Target, ribosomal RNA small subunit methyltransferase G from Balneolaceae: MFHVKHSIDYLDFSPESVAETKKLFKDNESSLVEYVSKLMWWNKKINLVSRDVSRETLMRHVEHSLTIATSELYSKASSIVDSGTGGGLPGIPLAIVSSDKEMVLNDIVSKKITACKHMASVLKLKNVEGGARSVEEVQPNEGALLVSKHAFKINDLYGMIGRLPYSGVILLKGKDDVRQELEGVKGSLQIKVFDLYSGFEDPFYKGKALVEITKKK

Starting design, a 71-residue minibinder: MKERKRKRIKRIKKILEILWKIIIALEEILSSMKKSGNSSEAEIEAVEDAIDEIVDEYFEYLDELDEVRKQ

Computed backbone of the complex, before any changes:
């Protein structure tokens, strides 16, 4: 049999997961608002996110990042690698709500990592480190979880990290992008695609998914 | 030639370390000023401007480091 077979489950994002996301946001709102303020300051110096992005839109992206924290894969992991972090999304919001987890911020651009490390220091986050390098060059702890927001196609990512000891991958990406991005991936994957709009019922989340990926077996 | 490159990289990294410590120290001062409420708007702005200027200088040395590594 020459064909790689992936398992893809399309699932609703539960009301309980929505409630958990909103509770994480509310319980940490002061720090999350401070993060967004510093991100906006940095965005004027370097393009970390969209040039004309509003504070309101950035707060929505923070909530979007926190959906990762509702995942069982995330709950079980003690070390998280945020690759393609850019302005610290999703990694800095996750570090704010998960002080017990090691958060490794990764991006190829040195100035973006500098900005993220500055924001983490100002927020007094003791669980954050960062490095400017290719995702391929990150040396994750055994069982680390890789997270990313819009930075990678699945096949490109697995071409770079497939041999590394990640316990799994969580991606924030378009719901309809998943199947086509599996082309050329070696090794069978188990994929869960959580439709964020199904839970939030908010136009911001239309077409957005929380995508959990593990190796089959 | 490689020895001169390595010494230049080491010096730039030392400068970056010093500038970073200054940036973080100024952020601590700024936080304290805002928390106490005893500082004027002008005093707060002066510290904010200093942070902005030192970050710009930090980036100049970071650019130089990246350029030297390409040589």

The site was largely helical. Binder helix 1 faced target Lys117, His118, Val122 and Lys124, while helix 2 crossed Trp41, Trp42, Lys45, Ile46, Ser110, Lys111 and Thr114. All structures and binding effects were computed, and none was tested experimentally. Every mutation below is in the binder.

## Round 1

Glu28Leu/Asp63Ile/Asp66Arg replaced two acids paired with target Lys124 and Lys111 and a third that grazed Ser110. With these introduced, predicted affinity fell sharply. No reliable binding mode emerged, possibly because the binder lost negative charge facing a lysine-rich surface.

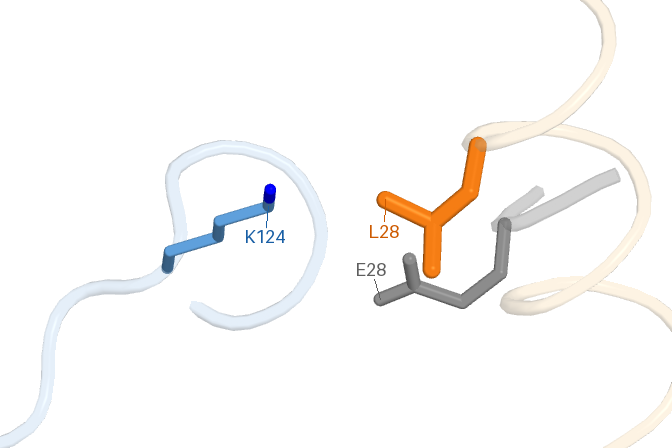
Glu28Leu beside target Lys124, with the old side chain gray, the new one orange and target residues blue. Only one of the repeated predictions is pictured each time, with dashes for its possible hydrogen bonds; the text follows the consensus of the predictions, so the two can differ.

## Round 2

Phe59Ile changed a helix 2 ring that lay against target Trp42, Ile46, Lys111 and Thr114. Modeled binding improved, and the mutation was kept. Ile59 contacted Trp42 and Lys45, and binder Leu62 shifted from target Ser110 toward Thr114, although binder Glu28 lost its salt bridge. The smaller side chain may have let the helix settle more comfortably.

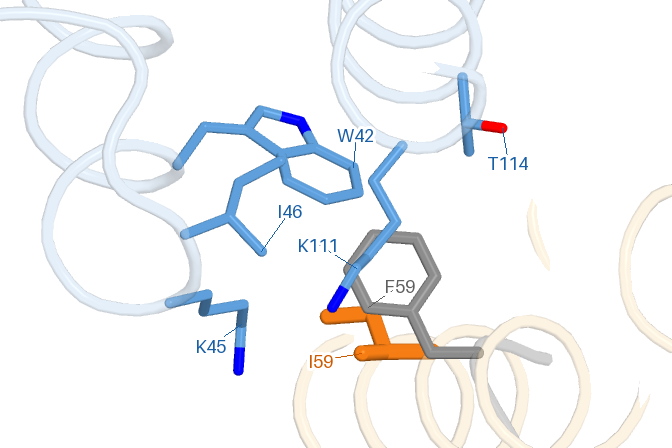
Phe59Ile among target Trp42, Lys45, Ile46, Lys111 and Thr114.

## Round 3

In Glu27Tyr/Leu62Phe, the original glutamate had paired with target Lys38, hydrogen-bonded to His118 and touched Val122, while the leucine had met Lys111 and Thr114. The variant was predicted to bind far worse than the best design so far. It could not be placed reliably, and either ring may have crowded the interface.

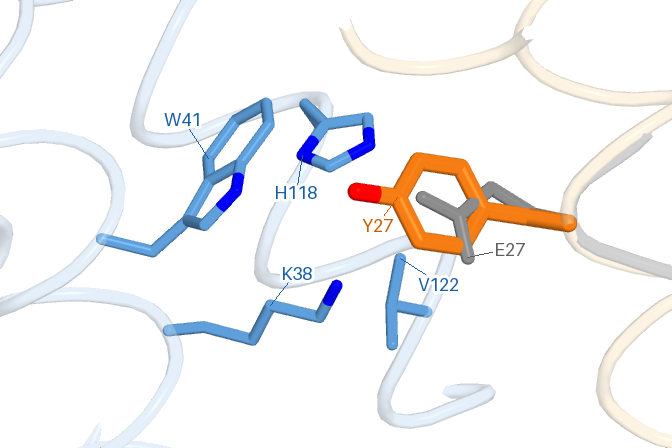
Glu27Tyr, overlaid on the earlier pose, with target Lys38, His118 and Val122.

## Round 4

Glu27Asp/Asp56Ala/Leu62Phe altered the same two positions and removed an acid paired with target Lys45. Computed affinity dropped steeply, and the binding mode was uncertain. Leu62Phe, shared with round 3, was a suspect, but so was the lost charge pair.

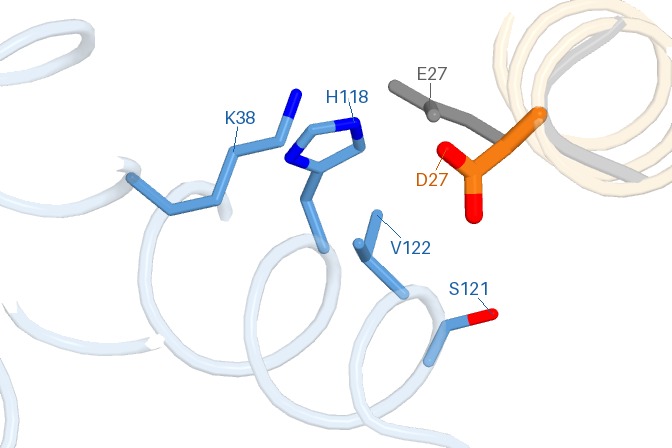
Glu27Asp, overlaid on the earlier pose, with target Lys38, His118 and Val122.

## Round 5

Glu27Asp/Ser31Arg/Ile59Val changed the hydrogen-bond partner of target His118, a serine skimming Lys124 and the isoleucine on Trp42 and Lys45. Predicted binding held, and the mutations were not kept. Asp27 retained only the His118 bond, and Val59 met Trp42 and Ile46. Arg31 bonded to the backbone of target Val122 but brought like charge near Lys124, so gains and losses may have canceled.

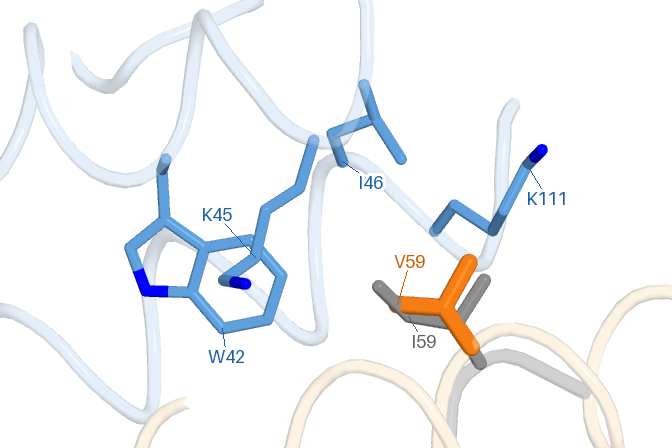
Ile59Val with target Trp42, Lys45 and Ile46.

## Round 6

Val55Lys replaced a helix 2 residue nestled against target Trp41, Trp42 and Lys45. The modeled interface bound far worse, and no dependable pose was found. A long, charged side chain probably suited neither the aromatic patch nor the neighboring lysine.

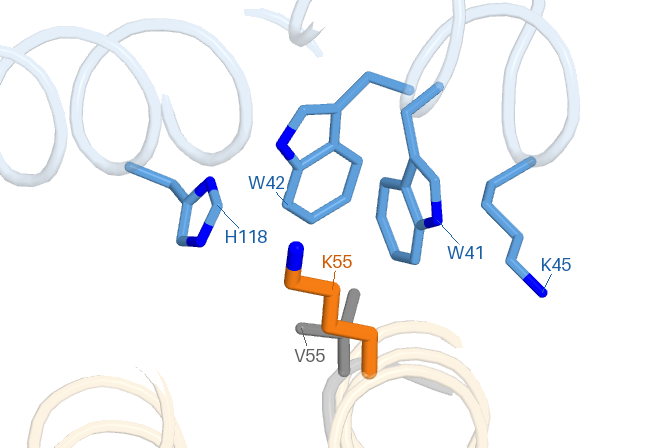
Val55Lys with target Trp41, Trp42 and Lys45.

## Round 7

Lys5Gln/Trp20Phe/Leu62Asp changed a lysine without lasting target contact, a tryptophan on target Lys117 and His118, and the leucine on Lys111 and Thr114. Predicted affinity rose, and all three were carried forward.

Phe20 added contact with target Thr114, and Asp62 formed a salt bridge with Lys111. Binder Ile24 reached His118 and binder Tyr58 hydrogen-bonded to Thr114, while binder Ile59 left Trp42. The new charge pair and smaller ring were both plausible contributors, but neither was tested alone.

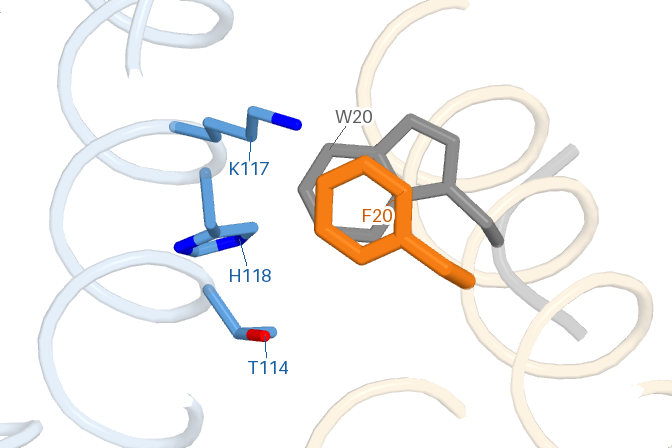
Trp20Phe with target Thr114, Lys117 and His118.

## Round 8

Glu27Pro/Asp52Gly removed the glutamate bonded to target His118 and an aspartate that touched Trp41 and paired with Lys45. Computed binding worsened. Pro27 lay against His118, Ser121 and Val122 without the hydrogen bond, and Gly52 made only glancing contact. The lost polar interactions, or two residues that destabilize helices, may have outweighed new packing along helix 1.

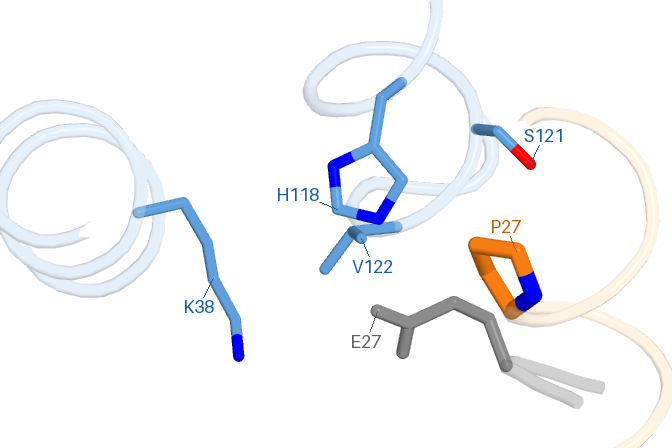
Glu27Pro with target His118, Ser121 and Val122.

## Round 9

Asp56Pro/Tyr58Phe replaced another acid paired with target Lys45 and the tyrosine bonded to Thr114. This variant was expected to bind much more weakly. Pro56 made no lasting contact, Phe58 touched Thr114 without a hydrogen bond, and binder Asp62 exchanged its Lys111 salt bridge for a bond to Ser110. Proline within helix 2 was a likely, though unproven, cause.

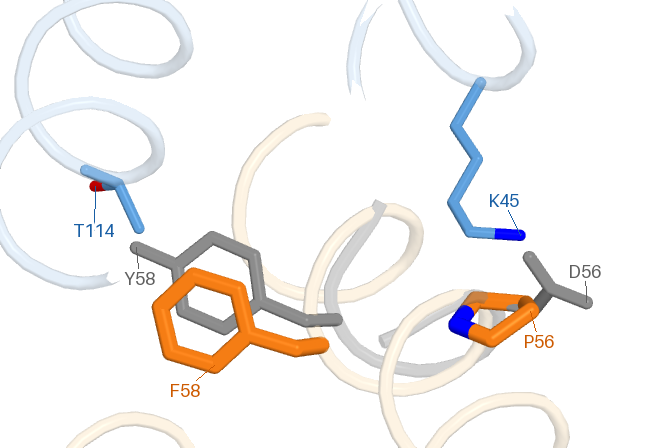
Asp56Pro/Tyr58Phe with target Lys45 and Thr114.

## Round 10

Lys13Arg/Ile18Thr affected two helix 1 residues with no persistent target contact. Predicted affinity held steady, and neither was kept. The replacements also stayed clear of the target, which probably explained the tolerance.

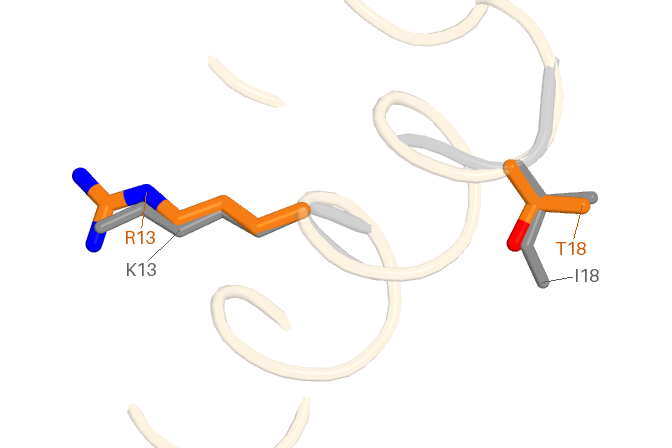
Lys13Arg/Ile18Thr, with no target residue close enough to be drawn.

## Round 11

Ile24Val/Asp56Glu shortened the residue resting on target His118 and lengthened an acid paired with Lys45. Modeled binding worsened. Glu56 preserved the salt bridge, whereas Val24 left His118 and only brushed Ser121. Reduced packing was the more visible explanation, although the two mutations were not separated.

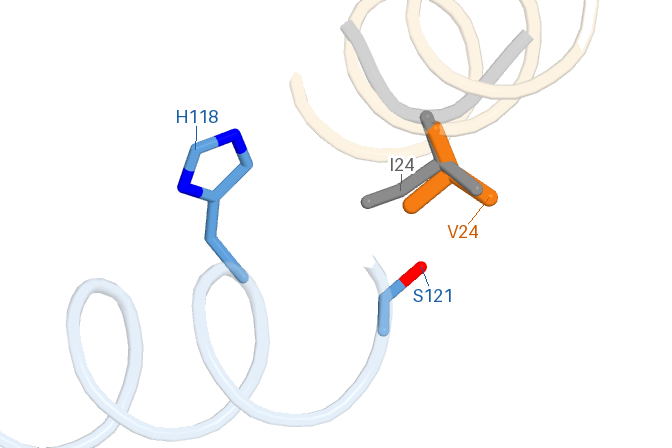
Ile24Val with target His118 and Ser121.

## Round 12

Ile24Met/Glu41Asp/Asp52Ser changed the isoleucine on target His118, a binder glutamate outside the interface, and the aspartate at target Trp41 and Lys45. The variant was predicted to bind no differently and was set aside. Met24 spanned His118 and Ser121, while Ser52 hydrogen-bonded to Lys45, perhaps compensating for the lost salt bridge.

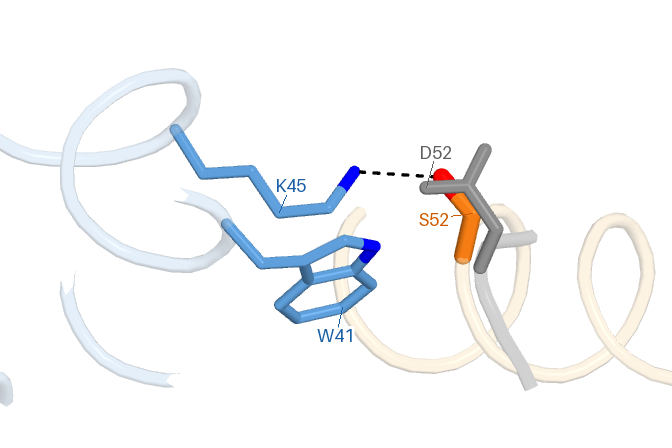
Asp52Ser with target Trp41 and Lys45.

## Round 13

Ile24Met alone replaced the isoleucine contacting target His118. Computed affinity stayed about level, so the best design so far was retained. Methionine again reached both His118 and Ser121, but the added contact brought no evident benefit.

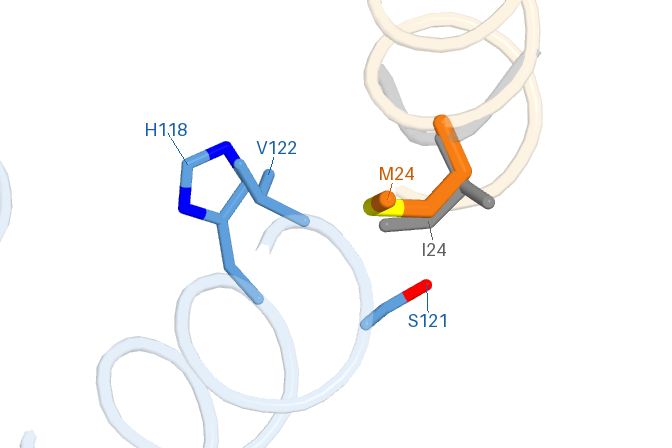
Ile24Met with target His118, Ser121 and Val122.

## Round 14

Arg69Lys altered a residue near the end of helix 2 that had no lasting target contact. Predicted binding held, and the mutation was not adopted. Lys69 kept the charge and likewise stayed off the target.

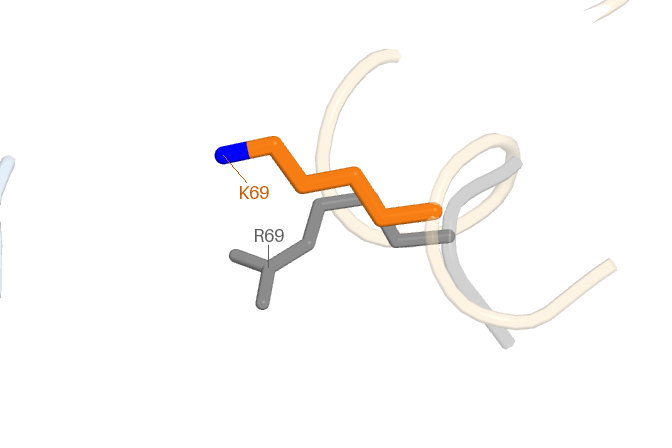
Arg69Lys, with no target residue near enough to be shown.

## Round 15

Phe20Leu/Asp62Gln/Asp63Pro removed the ring on target Thr114, Lys117 and His118 and both acids paired with Lys111. Modeled binding was far weaker, with no trustworthy pose. Lost aromatic packing, lost charge pairing and a proline in helix 2 could each have contributed.

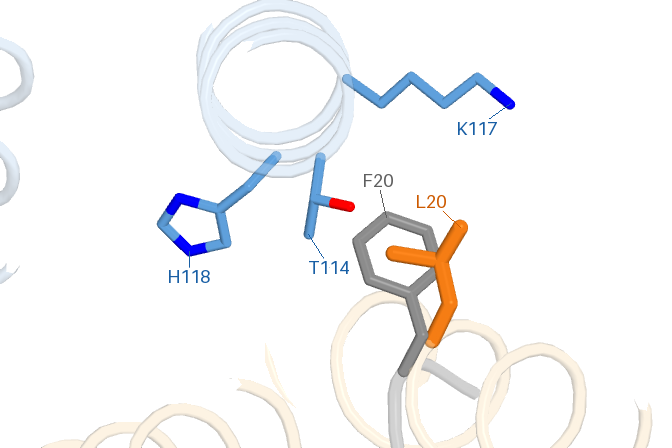
Phe20Leu with target Thr114, Lys117 and His118.

## Round 16

Ile24Met/Tyr58Met replaced the isoleucine on target His118 and the tyrosine that touched and hydrogen-bonded to Thr114. Predicted affinity rose, and both were carried forward.

Met24 moved onto target Ser121 and Val122, and Met58 lay against Thr114. Binder Ile59 regained Trp42, and binder Asp62 traded its Lys111 salt bridge for a hydrogen bond to Thr114 and contact with Ser110. Binder Phe20 left Thr114, and Glu27 packed less closely on His118. Because Ile24Met alone had been neutral, the gain probably came from Tyr58Met or the combination, with flexible methionine perhaps allowing helix 2 to reseat.

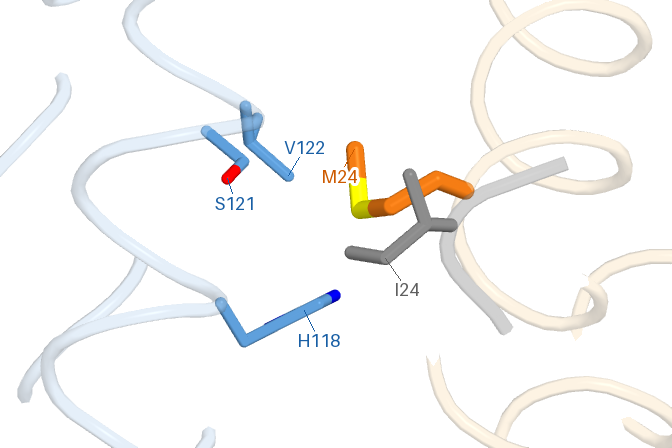
Ile24Met with target His118, Ser121 and Val122.

## Round 17

Glu27Tyr, now alone, replaced the glutamate that bonded to target His118 and touched Val122. Computed binding worsened greatly. Tyr27 kept both interactions and also lay against His118, while binder Met24 lost Val122. These contacts did not explain so large a drop, though added bulk or lost negative charge may have mattered.

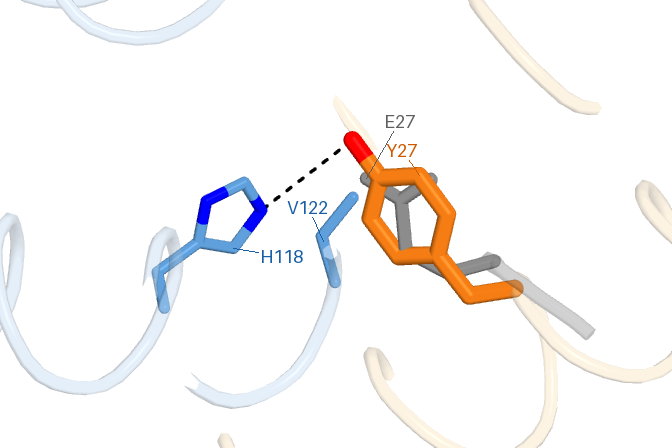
Glu27Tyr with target His118 and Val122.

## Final design and preferences of the site

The best design overall came from round 16: MKERQRKRIKRIKKILEILFKIIMALEEILSSMKKSGNSSEAEIEAVEDAIDEIVDEMIEYDDELDEVRKQ

It carried Lys5Gln/Trp20Phe/Ile24Met/Tyr58Met/Phe59Ile/Leu62Asp and was predicted to bind far better than the starting design, with a confidently modeled interface.

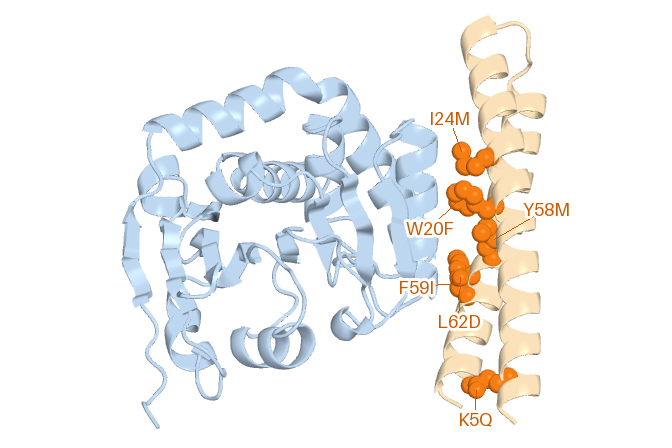
The final complex, with the target pale blue, the binder pale orange and side chains that differ from the start as orange spheres.

On helix 2, the predictions favored modest hydrophobic residues: Val55 and Ile59 at the target's Trp41, Trp42 and Ile46 patch, and Met58 on Thr114. Acids flanked them, with binder Asp52 and Asp56 pairing with target Lys45, Asp63 with Lys111, and Asp62 bonding to Thr114. Binder Asp66 and Arg69 hydrogen-bonded to target Ser110, and Arg69 also reached the backbone of Ala132.

On helix 1, they favored Phe20 against target Lys117 and His118, methionine or isoleucine at position 24, and an acid at position 27 bonding to His118.

The clearest things to avoid were lysine at binder position 55 and tyrosine at 27, each strongly disfavored on its own. Helical prolines, phenylalanine at 62 and the removal of several acids also accompanied weaker predicted binding, but were tested only in combinations.